# A nanobody against an FMN reductase-like protein

An isoleucine projects from a helix of the target, an NADPH-dependent FMN reductase-like domain-containing protein from Lactobacillaceae. The starting nanobody gathers side chains from CDR1 and CDR2 around it, while CDR3 runs along a nearby strand.

Target sequence: MMKIGILIGSLSQKSYSRKIAQFIVNSFPNIAFMELNYRQLSLYDPDLEVTNCPINWQAFRLAIRKFNALLFVTPEYNYSIPGGLKNALDILSGADTEDLLIDKPTMIITDSSGNRGGLIANLQLQQVLRMLGMRVFNNEVTLSKVQELFNDQDELIDQSSRDFLIANVTEFYDFIKHT

Starting nanobody: QVQLVESGGGLVQPGGSLRLSCAASGSISDYALRGWYRQAPGKQRELVAHILSNGFTSYADSVKGRFTISRDNAKNTVYLQMNSLKPEDTAVYYCNEQDPVLIPLKPGTGSGYDSWGQGTQVTVSS

Backbone model:
Amino acid sequence: MMKIGILIGSLSQKSYSRKIAQFIVNSFPNIAFMELNYRQLSLYDPDLEVTNCPINWQAFRLAIRKFNALLFVTPEYNYSIPGGLKNALDILSGADTEDLLIDKPTMIITDSSGNRGGLIANLQLQQVLRMLGMRVFNNEVTLSKVQELFNDQDELIDQSSRDFLIANVTEFYDFIKHT
Amino acid sequence: QVQLVESGGGLVQPGGSLRLSCAASGSISDYALRGWYRQAPGKQRELVAHILSNGFTSYADSVKGRFTISRDNAKNTVYLQMNSLKPEDTAVYYCNEQDPVLIPLKPGTGSGYDSWGQGTQVTVSS
Repeated sequence: MMKIGILIGSLSQKSYSRKIAQFIVNSFPNIAFMELNYRQLSLYDPDLEVTNCPINWQAFRLAIRKFNALLFVTPEYNYSIPGGLKNALDILSGADTEDLLIDKPTMIITDSSGNRGGLIANLQLQQVLRMLGMRVFNNEVTLSKVQELFNDQDELIDQSSRDFLIANVTEFYDFIKHT
Repeated sequence: QVQLVESGGGLVQPGGSLRLSCAASGSISDYALRGWYRQAPGKQRELVAHILSNGFTSYADSVKGRFTISRDNAKNTVYLQMNSLKPEDTAVYYCNEQDPVLIPLKPGTGSGYDSWGQGTQVTVSS
């Protein structure tokens, strides 16, 4: 069974990124999705790699190895990705982790309340992930005015957005298989 | 869920040794933190040691050099070797397993658990 690790950029339980992730999980019952929790990771400090490496960093690195691919679902904070998400990437690219991300398939979904769908965060994250050696899915996946896509029960009701997400994740599945 | 059963506690003189065992039943992820906590009377429960499946360990400062955590994957068991025991090591020792990484996106689909044993008493006294 295909295993995909999801990193949700917002830590808020009310985030639209989390609701988007949940829609994707529910839409693909044949994919084993798991959220990777980076909430408790301390700020990356390279001195700690040598002297007192946090055991949670090591656990996080071990967990990543279990997944065939990573899926990022994130809002744009201050024209970039949220800081906690960047810290998780710093930890995944630390000492003795060079092969961890190399050639690992990845897909980025960004969302925003405005017209741009988190495009600046999307492009920045693509650059970071490519420089870390990941196989970044080619399609630009952004969701604009994300608050308008959901009903009061947190269900994604906009049919165009539903079809868009399903089509892109289906294509990403094929992308993962054709390495 | 994982069920955890501790054994090996007891009464020992200062400077003595004990070995605690924690047998686990059920599914265990290889990135789970397995380890030991302790709670002395009137104090809060505190971390003693953790171990990962790849052998990486972490210790509280108060036990470094005296305690060694280890694991036997075939028996699904984690051990705490306690040497040079001091009266201040007197506590109930609890085995723990927690998943610090994965959050289930569907109810009942996996990790995100924090499991505790019932505890075993260690008393260091002359």

That isoleucine is Ile55, with each chain numbered sequentially rather than by an antibody scheme. All structures and effects here are computed, and none has experimental confirmation. Each step modifies the parent sequence, meaning the best design so far.

## CDR2 and CDR3 around the helix and strand

Step 1 is F56Y+S58K+I103L+K106R. The binder's Phe56 touches target Cys53, Ile55 and Gln58, its Ser58 meets Ile55, its Ile103 lies along Glu35 and Asn37, and its Lys106 rests against Val25. With these substitutions, the complex is predicted to form more readily, and all are carried forward. Tyr56 hydrogen-bonds to target Gln58, and Arg106 to the target backbone at Val25, Phe28 and Ile31. Added polar contacts may help, but no substitution is isolated.

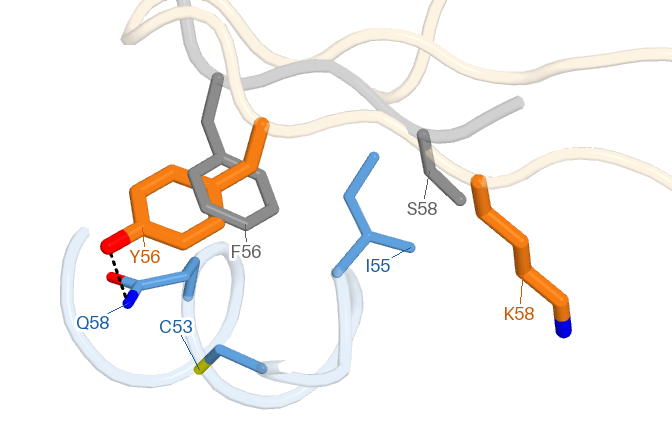
F56Y and S58K beside target Cys53, Ile55 and Gln58, with old side chains gray, new ones orange and target residues blue. Throughout, dashed lines are the polar contacts of just the one model drawn; the text follows the consensus of the predictions, so the two can differ.

Step 2 is S53G+K58A. The binder's Ser53 grazes target Leu62, and its Lys58 leans on Ile55. Should the binder carry both, its predicted affinity holds about steady, so the parent stays. Ala58 still reaches target Ile55, suggesting that lysine's length and charge are dispensable.

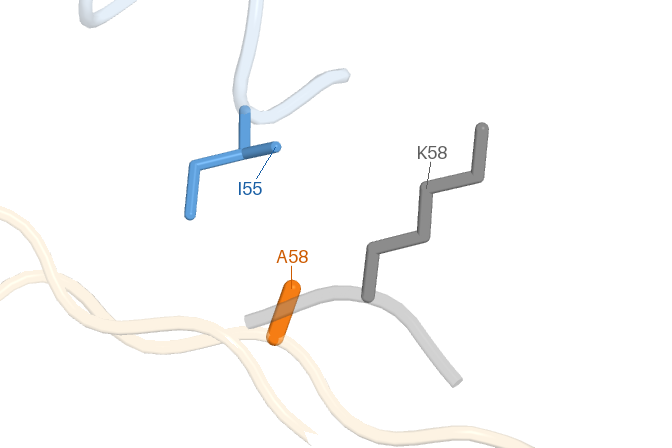
K58A beside target Ile55.

Step 3 is P100L+L102V. The binder's Pro100 brushes target Asn37, Asn56 and Ala59, while its Leu102 contacts Met34, Leu36 and Phe67. This variant is predicted to bind better and becomes the parent. Leu100, which has the backbone NH that proline lacks, makes a backbone hydrogen bond to target Asn37. Val102 gives up target Leu36, and binder Tyr31 gains Phe67. Either substitution could be seating the loops better.

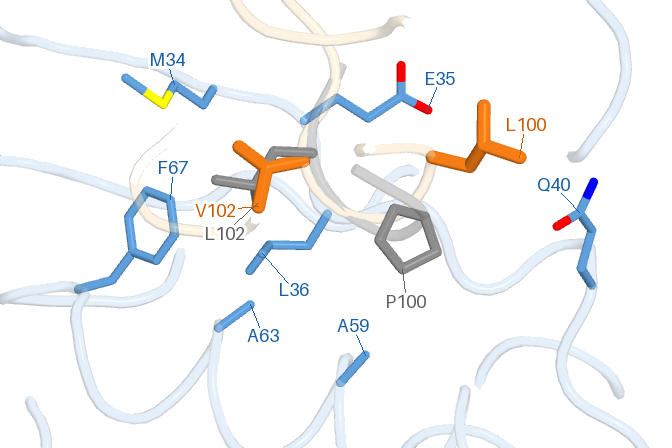
P100L and L102V near target Met34, Leu36 and Phe67.

Step 4 is L52F+V101I+L103S+R106L. The binder's Leu52 lies against target Ile55, Gln58 and Ala59, and its Val101 against Ala59 and Phe60. Binder Val101 and Leu103 pair backbones with target Asn37 and Glu35, while Arg106 bonds to the backbone around Phe28. Judged against the parent, the modelled hold is much looser, and the variant is dropped. Phe52 and Ile101 gain contacts, but Ser103 loses its side-chain packing and Leu106 only skims target Gln22. Crowding or lost contacts could be responsible.

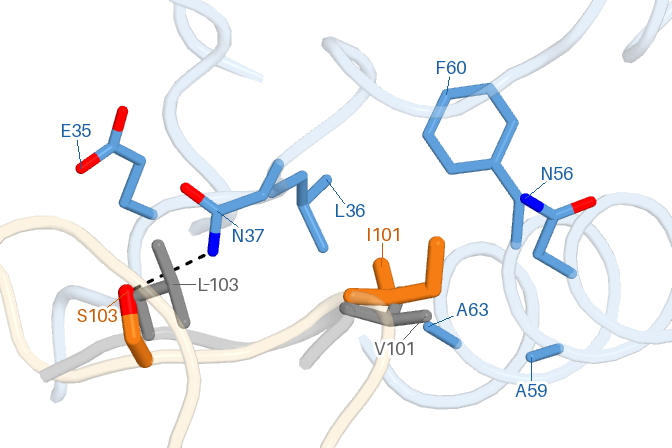
V101I and L103S near target Glu35, Asn37 and Phe60.

Step 5, V102L+L103I, restores the starting residues at these positions. The binder's Val102 touches target Met34 and Phe67, and its Leu103 follows Glu35 and Asn37. The predicted verdict is a large loss, so the parent stays. Leu102 regains target Leu36, yet binder Tyr31 leaves Phe67, and Asp30 and Ser53 lose hydrogen bonds to target Lys66. Extra bulk at 102 may displace CDR1, though Ile103 could also contribute.

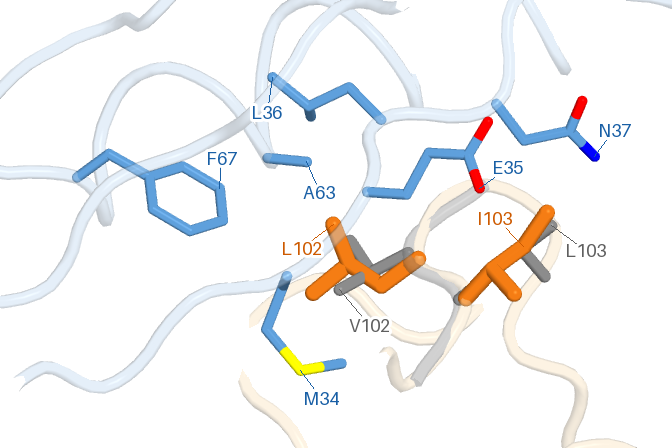
V102L and L103I near target Met34, Glu35 and Phe67.

Step 6 is Y31L+L52R+V101T+R106K. The binder's Tyr31 bonds to target Lys3 and contacts Ala63, Lys66 and Phe67. Its Leu52 and Val101 flank target Ala59, and Arg106 bonds to the target backbone. The complex is predicted to form far less readily, and the variant is set aside. No reliable binding arrangement emerges, so there are no contacts to interpret. Placing charged or polar groups on a hydrophobic surface is one possible cause.

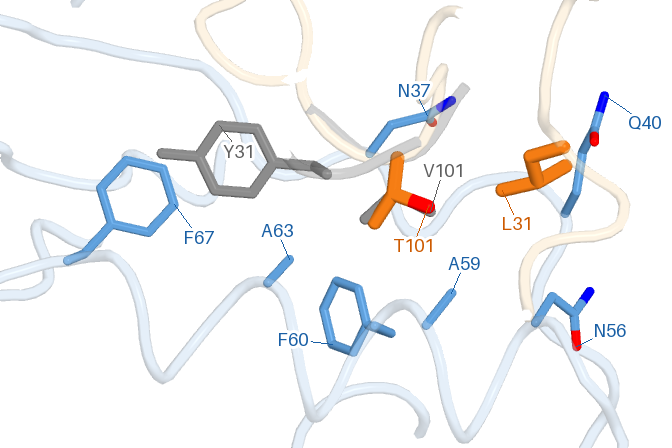
Y31L and V101T near target Ala59, Phe60 and Phe67.

Step 7 is V101L+L103G. The binder's Val101 sits against target Ala59 and Phe60, and its Leu103 covers Glu35 and Asn37. With both substitutions, expected affinity falls sharply, and the parent is retained. The backbone pairing survives, but Gly103 has no side chain to cover the strand, and binder Val102 loses target Phe67. Glycine's flexibility or leucine's bulk may unsettle the loop.

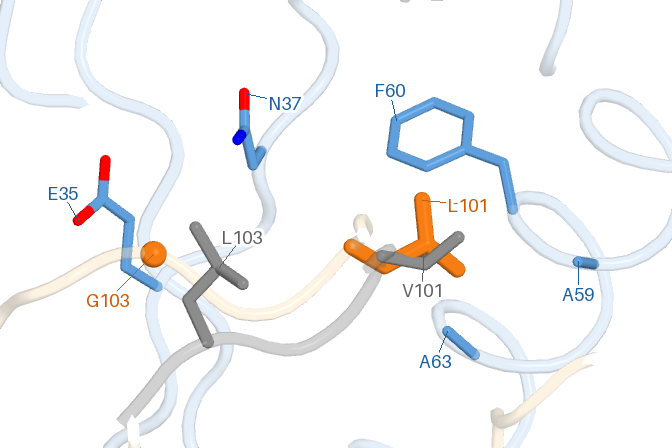
V101L and L103G near target Glu35, Asn37 and Phe60.

## The Ile55 helix and the far end of CDR3

Step 8 is L33I, where the binder's leucine touches only target Ile55. The variant is predicted to bind better and becomes the parent. Ile33 keeps that contact and adds target Ala59, one helical turn along. Branching closer to the backbone probably fits this surface more snugly.

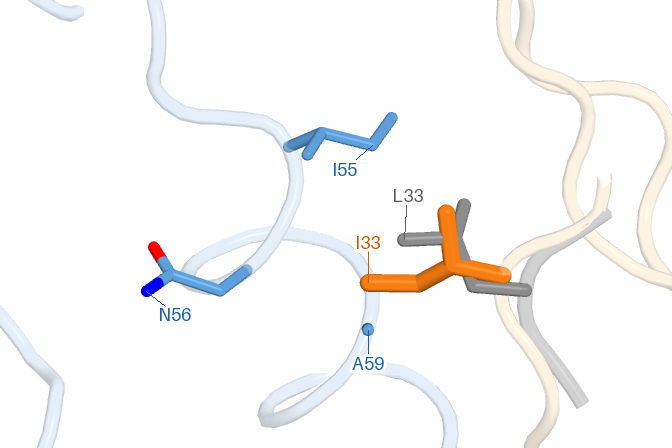
L33I beside target Ile55, Asn56 and Ala59.

Step 9 is S53Y+L105P. The binder's Ser53 skims target Leu62 and Lys66. Its Leu105 nestles among target Ile6, Val25, Phe33, Met34 and Glu35, with a backbone hydrogen bond to Gln22. Relative to the parent, the predicted hold is much looser, and neither substitution is kept. Tyr53 remains marginal, while Pro105 keeps the hydrogen bond but otherwise reaches only target Ala21 and Val25. Proline likely underfills the pocket, though tyrosine's share is unknown.

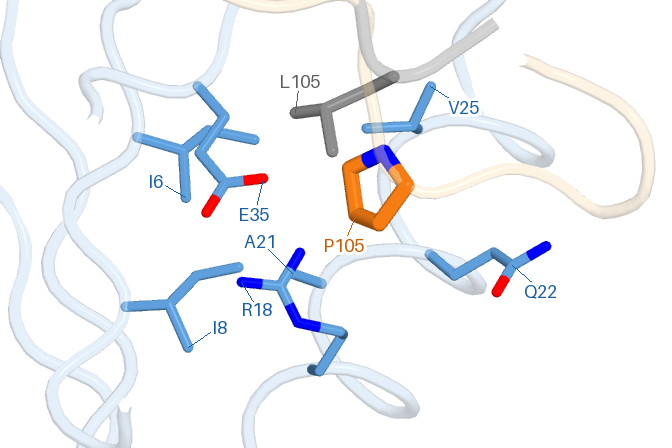
L105P near target Ile6, Ala21 and Val25.

Step 10 is D99N, at a binder position with no lasting target contact. The computed verdict is neutral, so the parent stays. Asn99 also remains clear of the target, which may be why removing the charge matters little.

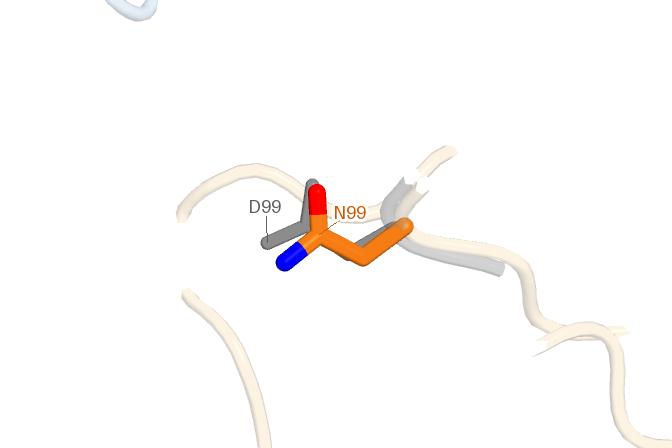
D99N, with no target residue close enough to draw.

Step 11 is L52Y. The binder's Leu52 now spans target Ile55, Gln58, Ala59 and Leu62. With tyrosine there, the complex is predicted to form far less readily, and leucine stays. Tyr52 misses target Ala59, while binder Tyr31 loses Lys3 and Ala63. The ring seems too large to sit against the helix without disturbing CDR1.

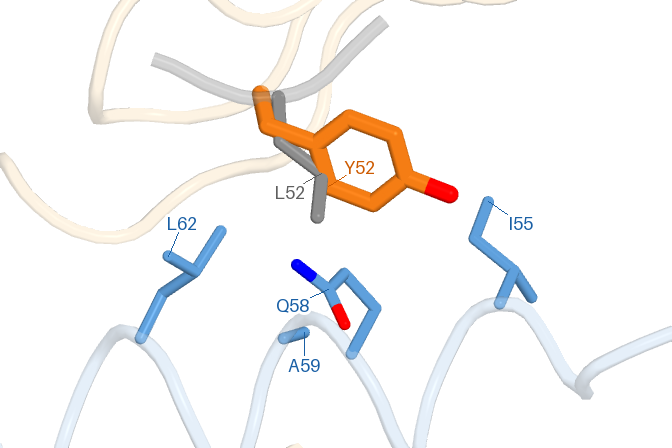
L52Y beside target Ile55, Gln58, Ala59 and Leu62.

Step 12 is Y31H+H50K+N54D+L103Y. The binder's Tyr31 engages target Lys3, Ala63, Lys66 and Phe67, its His50 touches Ile55, its Asn54 touches Leu62, and its Leu103 follows the strand. Should the binder carry these, predicted affinity drops steeply, so they are discarded. His31 reaches only target Leu62 and Ala63, while the other new residues keep their predecessors' partners. Losing tyrosine's reach may hurt, as may placing charges beside hydrophobic residues.

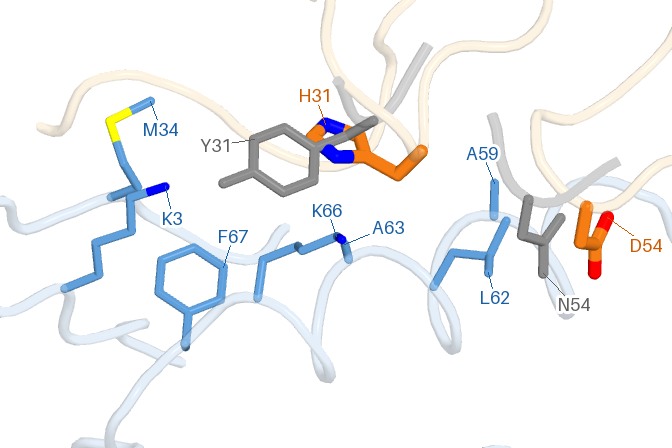
Y31H and N54D near target Lys3, Leu62 and Phe67.

Step 13 is L105E, replacing the binder leucine in the pocket lined by target Ile6, Val25 and Phe33. The variant is predicted to bind far worse and is dropped. Glu105 finds no stable contact, the binder shifts, and its Val101 loses backbone pairing with target Asn37. A carboxylate is costly to bury, so this pocket probably needs a hydrophobic occupant.

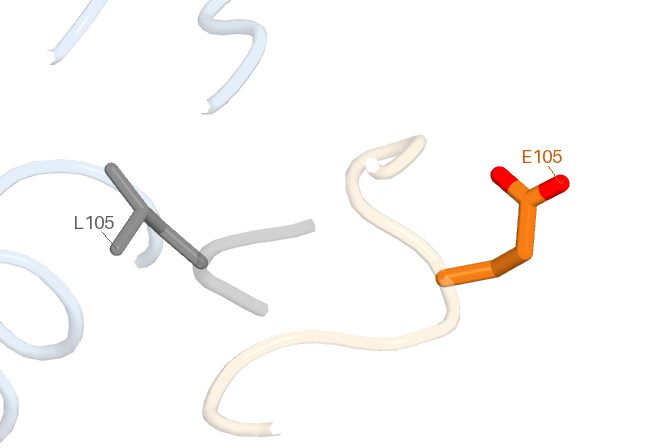
L105E, with the old binder laid onto the new pose and no target residue close enough to draw.

## CDR1, CDR2 and the rim of the site

Step 14 is A32S, at a binder residue that does not steadily touch the target. The modelled hold is neither firmer nor looser, and the parent stays. Ser32 is equally disengaged, so its hydroxyl presumably has little to offer.

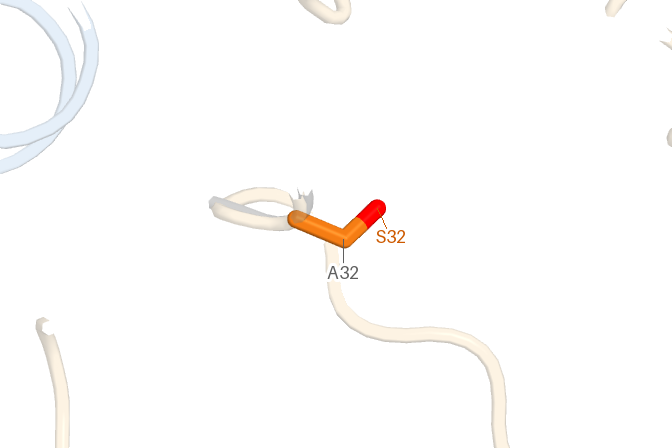
A32S, with no target residue near enough to draw.

Step 15 is L52M, replacing the binder leucine that rests on target Ile55, Gln58, Ala59 and Leu62. The predicted verdict is a loss, and leucine is retained. Met52 keeps the same partners, so its own contacts do not explain the result. Binder Asp30 loses its bond to target Lys66 and binder Lys58 leaves Ile55, hinting that the flexible, unbranched chain seats the loops less well.

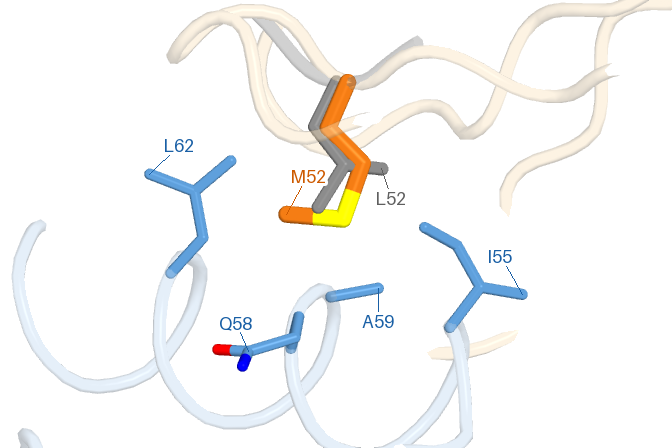
L52M beside target Ile55, Gln58, Ala59 and Leu62.

Step 16 is R106K. The binder's arginine touches target Val25 and bonds to the backbone of Val25, Phe28 and Ile31. With lysine, the complex is predicted to form about as readily, so the parent stays. Lys106 keeps the Val25 contact without those bonds. They apparently add little, which argues against crediting them for step 1.

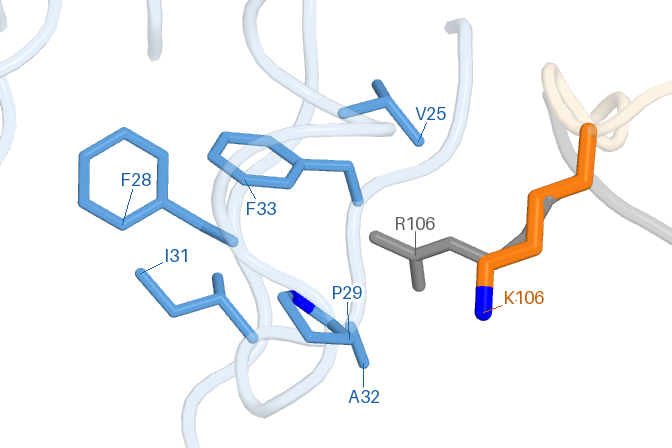
R106K near target Val25, Phe28 and Ile31.

Step 17 is S29P+T57A, and neither binder residue has a steady target contact. Should the binder carry both, its expected affinity is about unchanged, and the parent is kept. Pro29 and Ala57 also stay off the target. Neighbouring contacts rearrange, with binder Tyr31 trading target Lys3 and Phe67 for Leu62, apparently at no net cost.

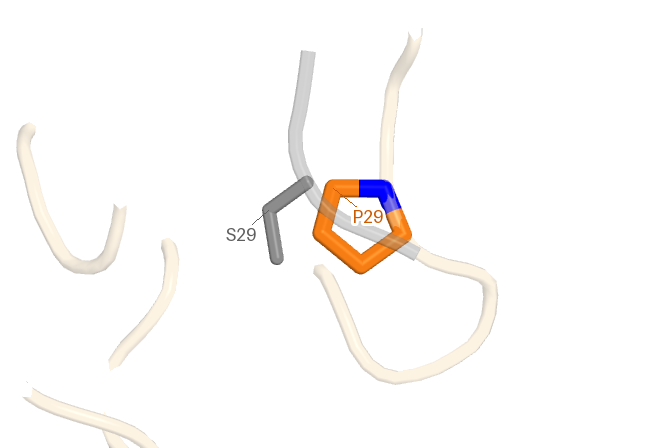
S29P, with no target residue close enough to draw.

## The whole interface

The best design comes from step 8 and carries L33I+F56Y+S58K+P100L+L102V+I103L+K106R. It is predicted to bind far better than the starting nanobody, with a confidently modelled interface.

Final sequence: QVQLVESGGGLVQPGGSLRLSCAASGSISDYAIRGWYRQAPGKQRELVAHILSNGYTKYADSVKGRFTISRDNAKNTVYLQMNSLKPEDTAVYYCNEQDLVVLPLRPGTGSGYDSWGQGTQVTVSS

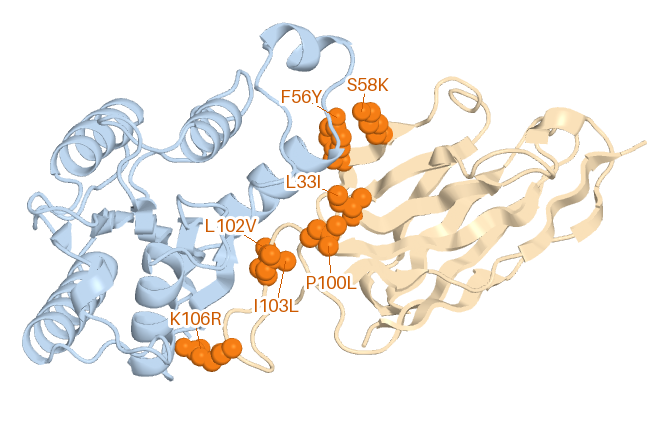
The final complex, with the target pale blue, the binder pale orange and side chains that differ from the start as orange spheres.

The predictions favor aliphatic side chains of closely matched shape. Against the target's Ile55 helix, they prefer isoleucine at binder position 33 and leucine at 52, where methionine and especially tyrosine fare worse. They also favor leucine at 105, filling the pocket by target Ile6, Val25 and Phe33, and strongly disfavor glutamate there.

Along the target strand, the favored binder Leu100, Val101, Val102 and Leu103 hold Glu35 and Asn37 through backbone hydrogen bonds, while binder Tyr31 reaches toward target Phe67. These preferences rest on combined substitutions and are less certain individually. Binder positions 29, 32, 57 and 99 tolerate the changes tried, as do 58 with alanine and 106 with lysine. Overall, the predictions favor keeping the backbone pairing and the filled pocket, while avoiding extra bulk against the helix and charge in the hydrophobic patches.